User: The target is the KH domain of K homology domain-containing protein 4 from Mycosarcoma maydis: FEVRFQIELANEHREFISGKKNGKVNKVMKQCGVRIKFETFNDYNFLIDVSGNDRNGVLQGLGLLQEELP

The starting antibody Fv is: VH: QVELVQSGAEVKKPGESLKISCKGSGYTSRRYYIGWVRQAPGKGLEWMGEIDMKELDIEYSPSFQGQVTISADKSISTAYLQWSSLKASDTAMYYCARSAYSTTQFQYWGQGTLVTVSS VL: DIALTQPASVSGSPGQSITISCTGTSSQLGEPTYVSWYQQHPGKAPKLMIYEDSKRPSGVSNRFSGSKSGNTASLTISGLQAEDEADYYCSSYDYDNEIYVFGGGTKLTVL

Structure prediction before any mutation:
């Protein structure tokens, strides 16, 4: 029923993806109807956990987050 | 670790000017804001505004816009809050607080500066 | 009028659990907005106890837990101890108005 994706990214990208006051993530969650959580993983990388009840919403959320990468 | 040290308590008269400071210390490579929070005697916390310590962009609460000036000297990691003409209603404890650029919580707080404005 | 709503006071006995509520508008507390909670002892600066609705900073006891549902956030303190007696504030960032808001504060008394 719930769809979840987890991706691993380098720690240096965390603030770029989150944006000012976590605003980029907040906007993606509203637009796609998903929950997004950042988790500490190790000294080099963090995890992004994207979940929701709609597979297309979760995939769209992942795509929007990836567009914030250089 | 990160520490915020504020300037000492002030006793002033109405109409006087005042500038208080908040100096950060400790290692950090992260972009951050310094916000100012007022607490009137026996009252709750009120956010007054903040300054981005990298770009020096300033945001004010509508309740405090035009009432105070927020500024900083990033070469010494210091933020300032100032009044051009104090009122008795400015009597309060003033805290500075730090939040990381990409978050919405205040993890580090200064010890507070008590400002007393009386005739 | 731009404050989150909290009860003025709550009380409990040592060892009990208590819950402090925090209510706001959808722009203040509705998903996906995050709430944080602060503890303030008399004469001291506030201390961050909960962030991102339910996360605890390092060094904060697991007796403190947070949750949020709809436009209401809750701070729960289990195993109540005398040192928990303090004022508690919720806070959020209102993305529509681009301001931080605090709750009015709740005085916790441990009897």
């Amino acid at each position: 029923f719930e769809v979840r994706f987890q991706i691993e990214l380098a720690n240096e990208h965390r603030e770029f993806i989150s944006g000012k006051k976590n605003g980029k993530v907040n906007k993606v969650m509203k637009q796609c109807g998903v929950r997004i959580k950042f988790e500490t993983f190790n000294d080099y990388n963090f995890l992004i956990d994207v979940s929701g009840n709609d597979r297309n919403g979760v995939l769209q959320g992942l795509g929007l987050l990836q567009e914030e990468l250089p | 670790q990160v520490e915020l040290v504020q300037s000492g308590a002030e006793v002033k008269k109405p109409g006087e000017s005042l500038k208080i400071s908040c100096k950060g210390s400790g290692y950090t490579s992260r972009r951050y804001y310094i916000g100012w929070v007022r607490q009137a005697p026996g009252k709750g916390l009120e956010w007054m505004g903040e300054i981005d310590m990298k770009e020096l962009d300033i945001e004010y609460s509508p309740s405090f816009q035009g009432q105070v000036t927020i500024s900083a000297d990033k070469s010494i990691s210091t933020a300032y809050l100032q009044w051009s003409s104090l009122k008795a209603s400015d009597t309060a404890m003033y805290y500075c607080a730090r939040s990381a650029y990409s978050t919405t919580q205040f993890q580090y707080w200064g010890q507070g500066t008590l400002v007393t404005v009386s005739s | 009028d731009i404050a989150l709503t909290q009860p003025a006071s709550v009380s409990g006995s040592p060892g009990q659990s208590i819950t402090i509520s925090c209510t706001g508008t959808s722009s203040q507390l509705g998903e996906p907005t995050y709430v944080s909670w602060y503890q303030q002892h008399p004469g001291k600066a506030p201390k961050l106890m909960i962030y991102e609705d339910s996360k605890r900073p390092s060094g904060v006891s697991n007796r403190f837990s947070g949750s949020k549902s709809g436009n209401t956030a809750s701070l729960t303190i289990s195993g109540l101890q005398a040192e928990d007696e303090a004022d508690y504030y919720c806070s959020s960032y209102d993305y529509d108005n681009e301001i931080y808001v605090f709750g009015g504060g709740t005085k916790l008394t441990v009897l």

Where do they meet?

Reply: The site covers the target's G19–N22 loop, the flanking helices and the strand around K37. Target K21 lies among VH Y33, VH E50, VH T104, VL Y93 and VL Y100. Antibody residues always carry VH or VL here, unprefixed residues are the target's, and numbering is sequential along each chain. All structures and outcomes are a model's predictions, plausible but untested by experiment.

User: What do VL L29I and VL P32S do in the first trial?

Reply: VL L29 has no lasting target contact, while VL P32 rests against N26, M29 and K30. The pair is predicted to stabilize the complex and becomes the reference, the design that subsequent mutations build on. VL S32 hydrogen-bonds to N26 through both backbone and side chain, and VL I29 makes no steady contact. Serine's backbone NH, which proline lacks, may explain the gain, though neither mutation is tested alone.

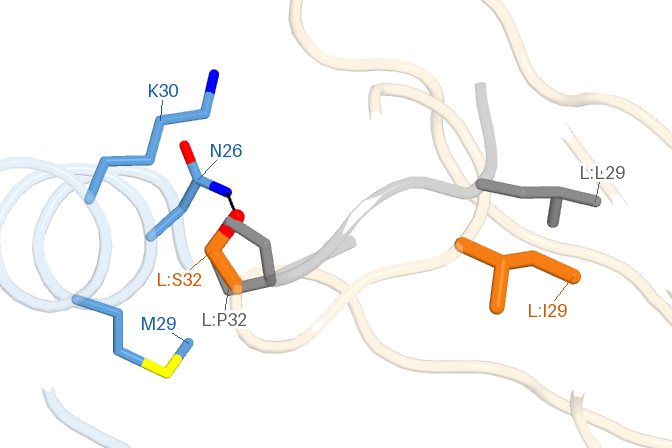
VL P32S and VL L29I with N26, M29 and K30, showing old side chains in gray, new ones in orange and target residues in blue. Dashes in these pictures mark polar contacts in a single prediction; the discussion ignores those that don't recur across predictions.

User: What about VH Y33F, VH S102P and VL S32R?

Reply: VH Y33 touches K21, VH S102 pairs backbones with N22, and VL S32 bonds to N26. The result is a predicted loss. The proline adds contacts around R14 and S18, but VH Y101 loses its backbone bond to K21, and the arginine sits near the likewise positive K30. Either could outweigh the added packing.

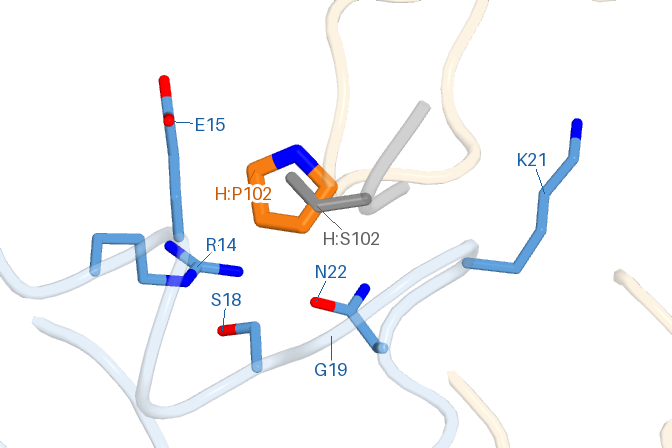
VH S102P with R14, E15, S18 and N22.

User: And VH S102Y, VH T103L and VL S54D?

Reply: VH S102 offers only its backbone bond, VH T103 grazes K21 and N22, and VL S54 has no steady partner. This trial brings a predicted gain and becomes the reference. VH Y102 keeps the bond while lying against R14, E15 and S18, VL D54 forms a salt bridge with K37, and VH L103 remains peripheral. Covering the helix and pairing with the lysine may both help.

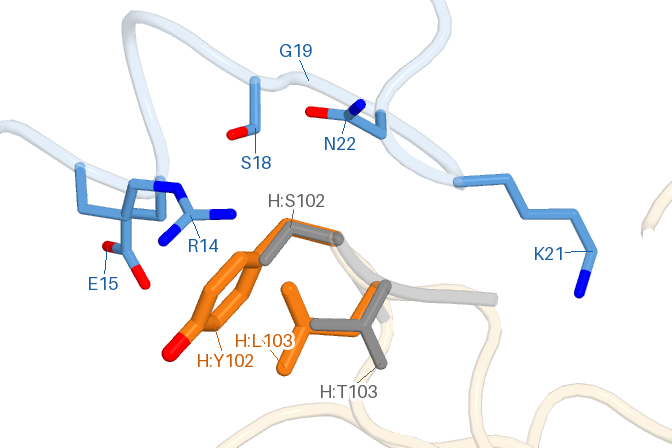
VH S102Y and VH T103L with R14, E15, S18 and N22.

User: How do VH R30T, VH Y101W, VH Y102D and VL D54S fare?

Reply: VH R30 pairs with E15 and VL D54 with K37, while VH Y101 touches K20 and VH Y102 covers the helix. The set is predicted to destabilize the complex. The tryptophan adds G19 and the aspartate bonds to S18, but both salt bridges and the packing against R14 disappear, which probably costs more.

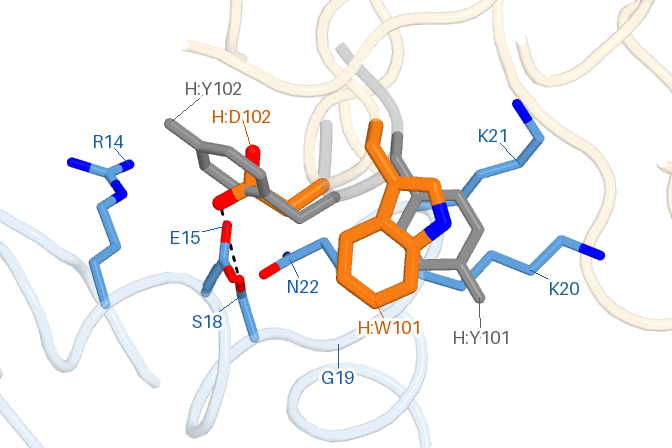
VH Y102D and VH Y101W with R14, E15, S18, G19 and K20.

User: What happens with VL K55H, VL Y93E and VL D96E?

Reply: VL K55 bonds to the F38 backbone, VL Y93 flanks K21, and VL D96 pairs with K30. The predicted loss is large, and the antibody shifts position. VL E93 gains a salt bridge to K21 and VL H55 reaches E39 and T40, but VL E96 lets go of K30 and VH Y102 leaves E15 and S18. The shift seems to spread the damage beyond the mutated sites.

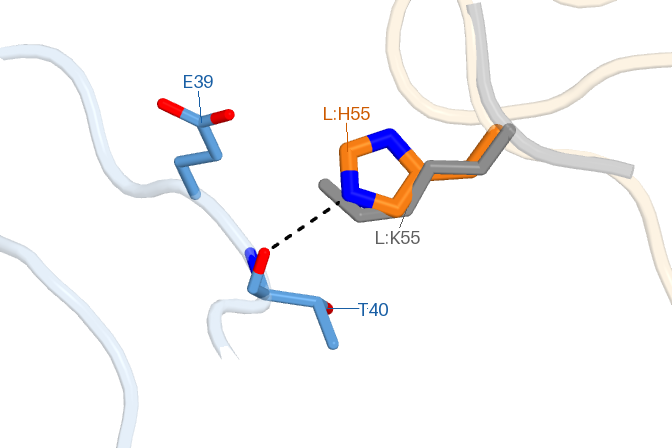
VL K55H with E39 and T40, the old binder overlaid on the new pose.

User: What of VH Y101W, VH Y102D, VL S32P and VL Y100E?

Reply: The VH tyrosines touch K20 and the R14 helix, VL S32 bonds to N26, and VL Y100 bonds to K21. A predicted loss follows. VL E100 forms a salt bridge with K21, but the proline gives up the backbone bond to N26, VH D102 approaches the negative E15, and salt bridges to R14 and K30 break. Those costs plausibly exceed the benefit.

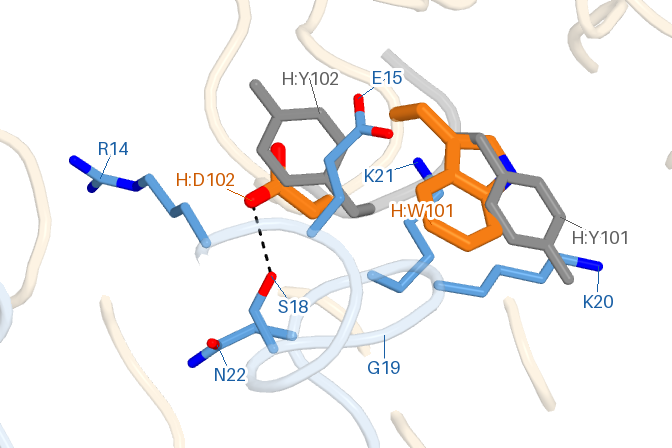
VH Y102D and VH Y101W with E15, S18, G19 and K20.

User: Suppose the mutations are VH Y33K, VL S32R and VL Y95R.

Reply: VH Y33 touches K21, VL S32 meets N26 and M29, and VL Y95 lies across K21, N22 and N26. These are predicted to destabilize the complex greatly. VL R95 retains a bond to the K21 backbone but packs only against N26, and VL Y100 loses its bond to K21. Extra positive charge probably suits this lysine-rich surface poorly.

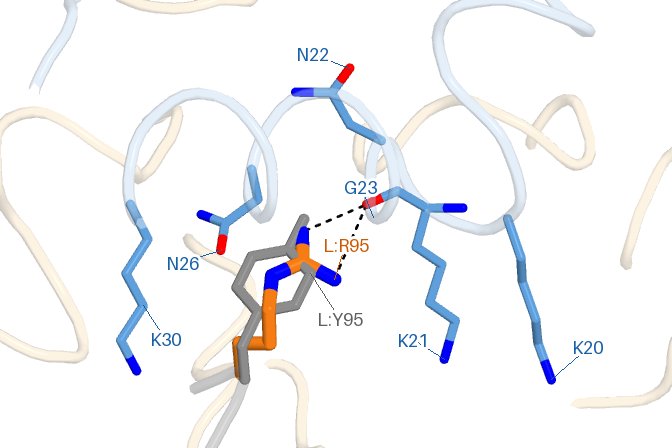
VL Y95R with K21, N22 and N26.

User: How about VH R30Y, VL E52Q and VL D96Q?

Reply: The old residues form salt bridges with E15, R14 and K30, respectively. Replacing them gives a predicted loss. VH Y30 and VL Q96 find no stable partner, while VL Q52 takes over the F38 backbone bond from VL K55. VH R31 picks up E15, but such substitutes apparently fall short of the original charge pairs.

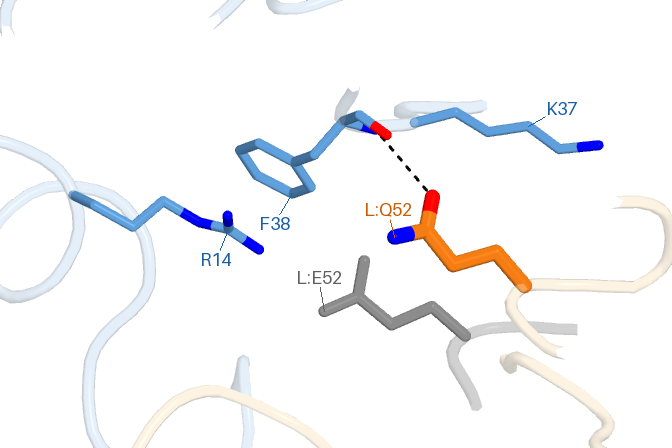
VL E52Q with R14, K37 and F38.

User: What do VH T104E and VL Y95T do?

Reply: Both old residues touch K21, and VL Y95 also bonds to its backbone and covers N22 and N26. There is a large predicted loss. VH E104 still touches K21, whereas VL T95 merely brushes N26. Losing the tyrosine's reach is the likelier cause, although it is not isolated.

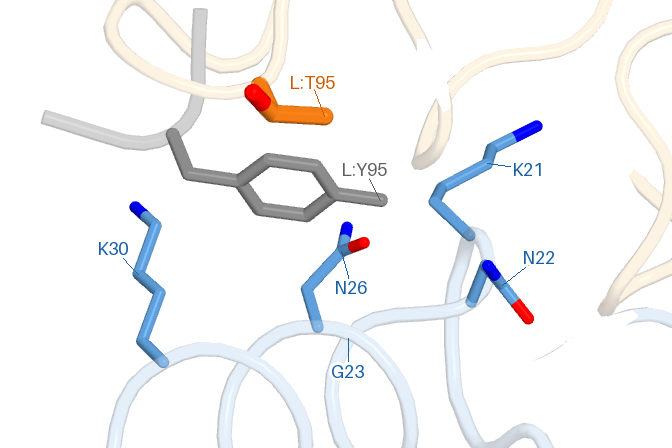
VL Y95T with K21, N22, G23 and N26.

User: And VH Y33Q, VH S99Q, VL Y93D and VL Y100Q?

Reply: The tyrosines all contact K21, while VH S99 has no regular contact. The combination is predicted to destabilize the complex. VH Q99 reaches K21, VL D93 pairs with its charge and VL Q100 hydrogen-bonds to it, but VH Q33 hardly engages. Aromatic rings can shelter a lysine's long carbon chain and attract its charge, which these polar replacements may not match.

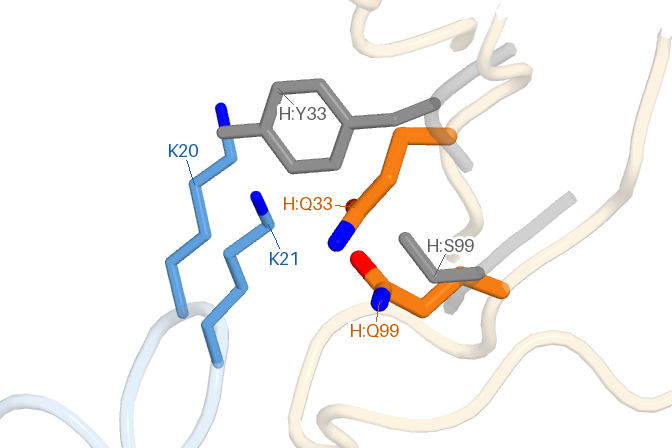
VH Y33Q and VH S99Q with K20 and K21.

User: What about VH Y101W and VH Y102D by themselves?

Reply: VH Y101 leans on K20, and VH Y102 on R14, E15 and S18. The pair yields a predicted loss. Their backbone bonds survive and the tryptophan adds G19, but the aspartate, though bonded to S18, leaves R14. A small acid beside E15 is probably a poor substitute for the ring.

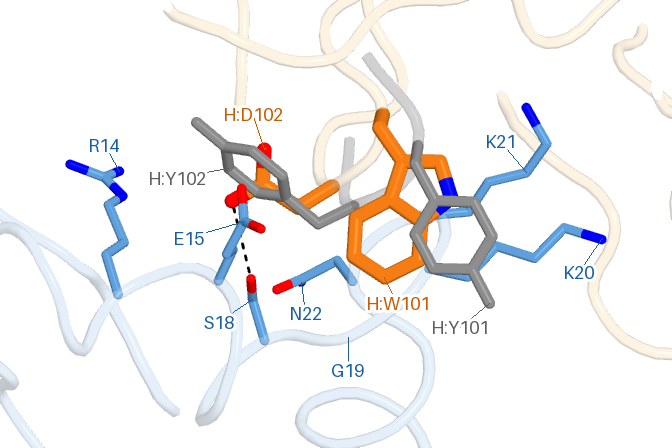
VH Y102D and VH Y101W with R14, E15, S18 and G19.

User: How does a trial of VH Y102W, VL Y95L and VL Y100P go?

Reply: VH Y102 covers the helix, and both VL tyrosines hydrogen-bond to K21. It is predicted to destabilize the complex. VH W102 keeps E15 and S18 but misses R14, VL L95 only skims N26, and VL P100 loses steady contact. The looser enclosure of K21 is a likely reason.

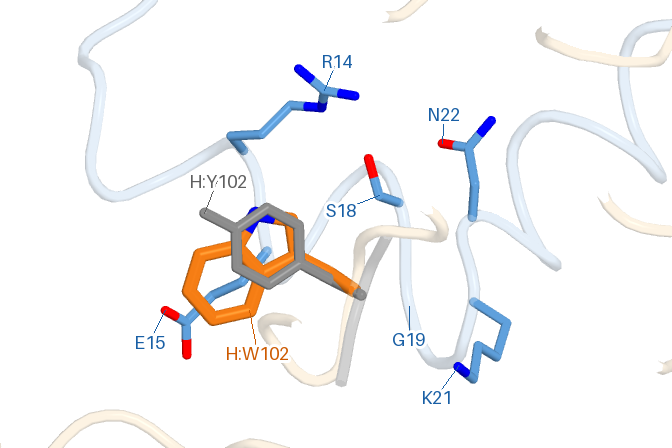
VH Y102W with R14, E15, S18 and N22.

User: What follows from VH Y33D, VH Y101G, VL S32Y and VL K55L?

Reply: In that order, the old residues contact K21, K20 and K21, N26 and M29, and the F38 backbone. The outcome is a large predicted loss. VH D33 forms a salt bridge with K21 and VL Y32 reaches K30, but glycine abandons K20 and leucine drops the bond to F38. Lost packing and a more flexible loop could both contribute.

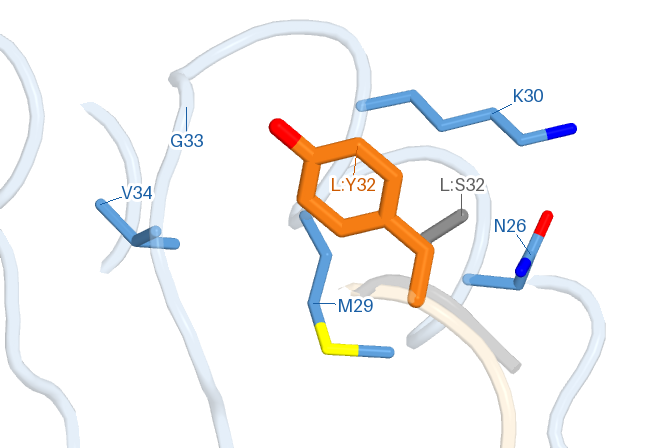
VL S32Y with N26, M29 and K30.

User: And VH Y101Q with VH Y102N?

Reply: These rings rest on K20 and the R14 helix. Exchanging them is predicted to destabilize the complex. VH Q101 preserves the old contacts, while VH N102 touches E15 and bonds to S18 without reaching R14. Both backbone bonds persist, suggesting that side-chain surface matters here too.

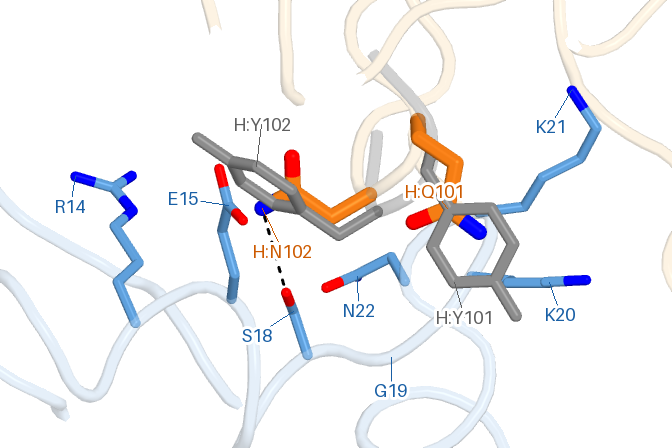
VH Y102N and VH Y101Q with R14, E15, S18 and K20.

User: What about VH Y101W, VH T104E, VL E31D and VL K55N?

Reply: VH Y101 touches K20, VH T104 touches K21, VL E31 grazes M29 and R35, and VL K55 bonds to the F38 backbone. The set is predicted to stabilize the complex and becomes the reference. VH W101 spans E15, G19 and K20 and hydrogen-bonds to E15, while VH E104 adds N22. VL D31 stays marginal, and VL N55 keeps the F38 bond.

Broader packing and less positive charge may both help. The earlier losses involving VH W101 or VH E104 may therefore reflect the mutations accompanying them.

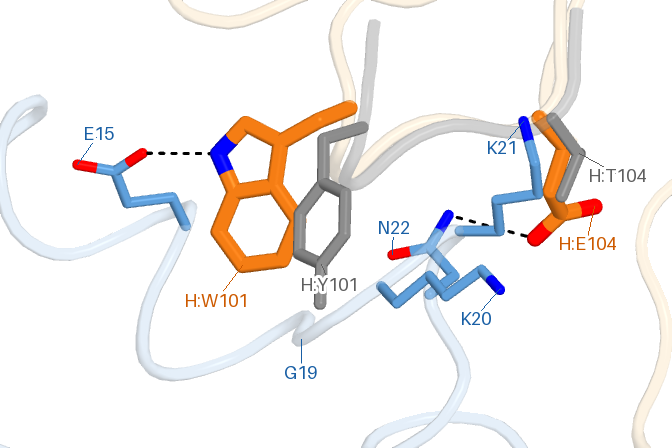
VH Y101W and VH T104E with E15, G19, K20, K21 and N22.

User: How do VL E52Y, VL Y95V and VL Y100W fare?

Reply: VL E52 engages R14, N22 and K37, and both tyrosines hold K21. A large predicted loss results, with a shifted pose. VL Y52 settles against K37 and F38 but gives up R14 and N22, VL V95 scarcely reaches N26, and VL W100 has no steady contact. Packing on the strand apparently cannot replace the hold on the loop.

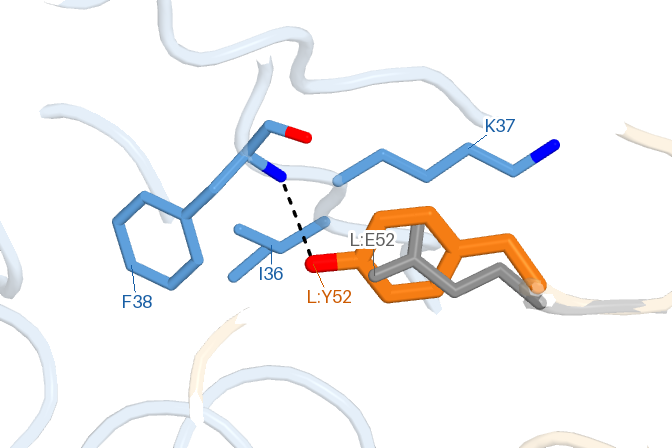
VL E52Y with I36, K37 and F38, the old binder overlaid on the new pose.

User: What happens with VH Y33F, VH Y102V, VL Y93N and VL Y100I?

Reply: VH Y102 lies on the helix, and the other tyrosines surround K21. The mutations are predicted to destabilize the complex greatly. VH F33 and VH V102 keep their partners, but VL N93 and VL I100 largely withdraw from K21, and VH W101 loses its bond to E15. Opening the lysine's pocket is a plausible cause.

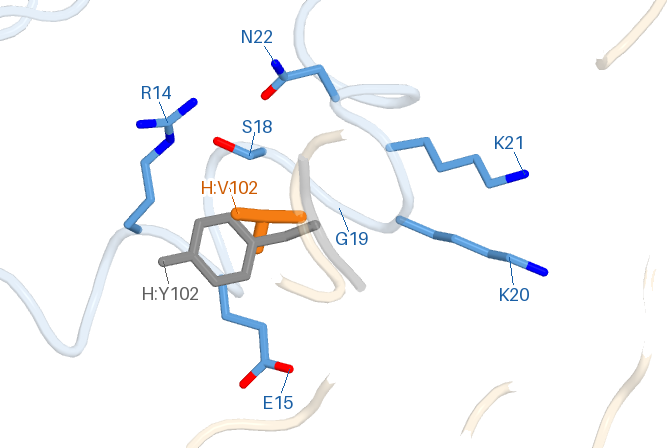
VH Y102V with R14, E15, S18 and N22.

User: Which design is best overall?

Reply: It carries VH Y101W, VH S102Y, VH T103L, VH T104E, VL L29I, VL E31D, VL P32S, VL S54D and VL K55N, for a large predicted gain over the start and a confidently modelled interface. Its sequence is: VH: QVELVQSGAEVKKPGESLKISCKGSGYTSRRYYIGWVRQAPGKGLEWMGEIDMKELDIEYSPSFQGQVTISADKSISTAYLQWSSLKASDTAMYYCARSAWYLEQFQYWGQGTLVTVSS VL: DIALTQPASVSGSPGQSITISCTGTSSQIGDSTYVSWYQQHPGKAPKLMIYEDDNRPSGVSNRFSGSKSGNTASLTISGLQAEDEADYYCSSYDYDNEIYVFGGGTKLTVL

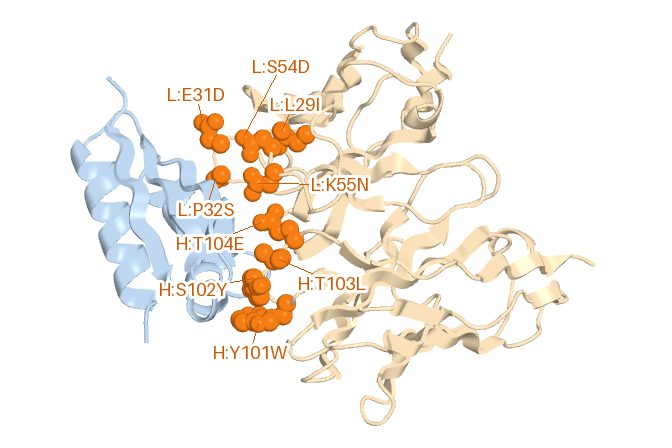
The whole final complex, with the target pale blue, the binder pale orange and side chains that differ from the start as orange spheres.

User: What does this target want from a binder?

Reply: Since mutations come in groups, preferences at single positions are inferences. The predictions favor enclosing K21 with VH Y33, VL Y93, VL Y95 and VL Y100, with VH E50 supplying the countercharge. They also favor large aromatics, VH W101 and VH Y102, which cover the surface from R14 to K20 while their backbones bond to K21 and N22.

Around that core, they favor a small polar VL S32 beside N26, a hydrogen-bonding VL N55 at F38, and the acids VL E52, VL D54 and VL D96 facing R14, K37 and K30. They argue against adding positive charge near the target's lysines, placing a small polar residue at VH 102, or replacing the tyrosines around K21, even in exchange for a salt bridge.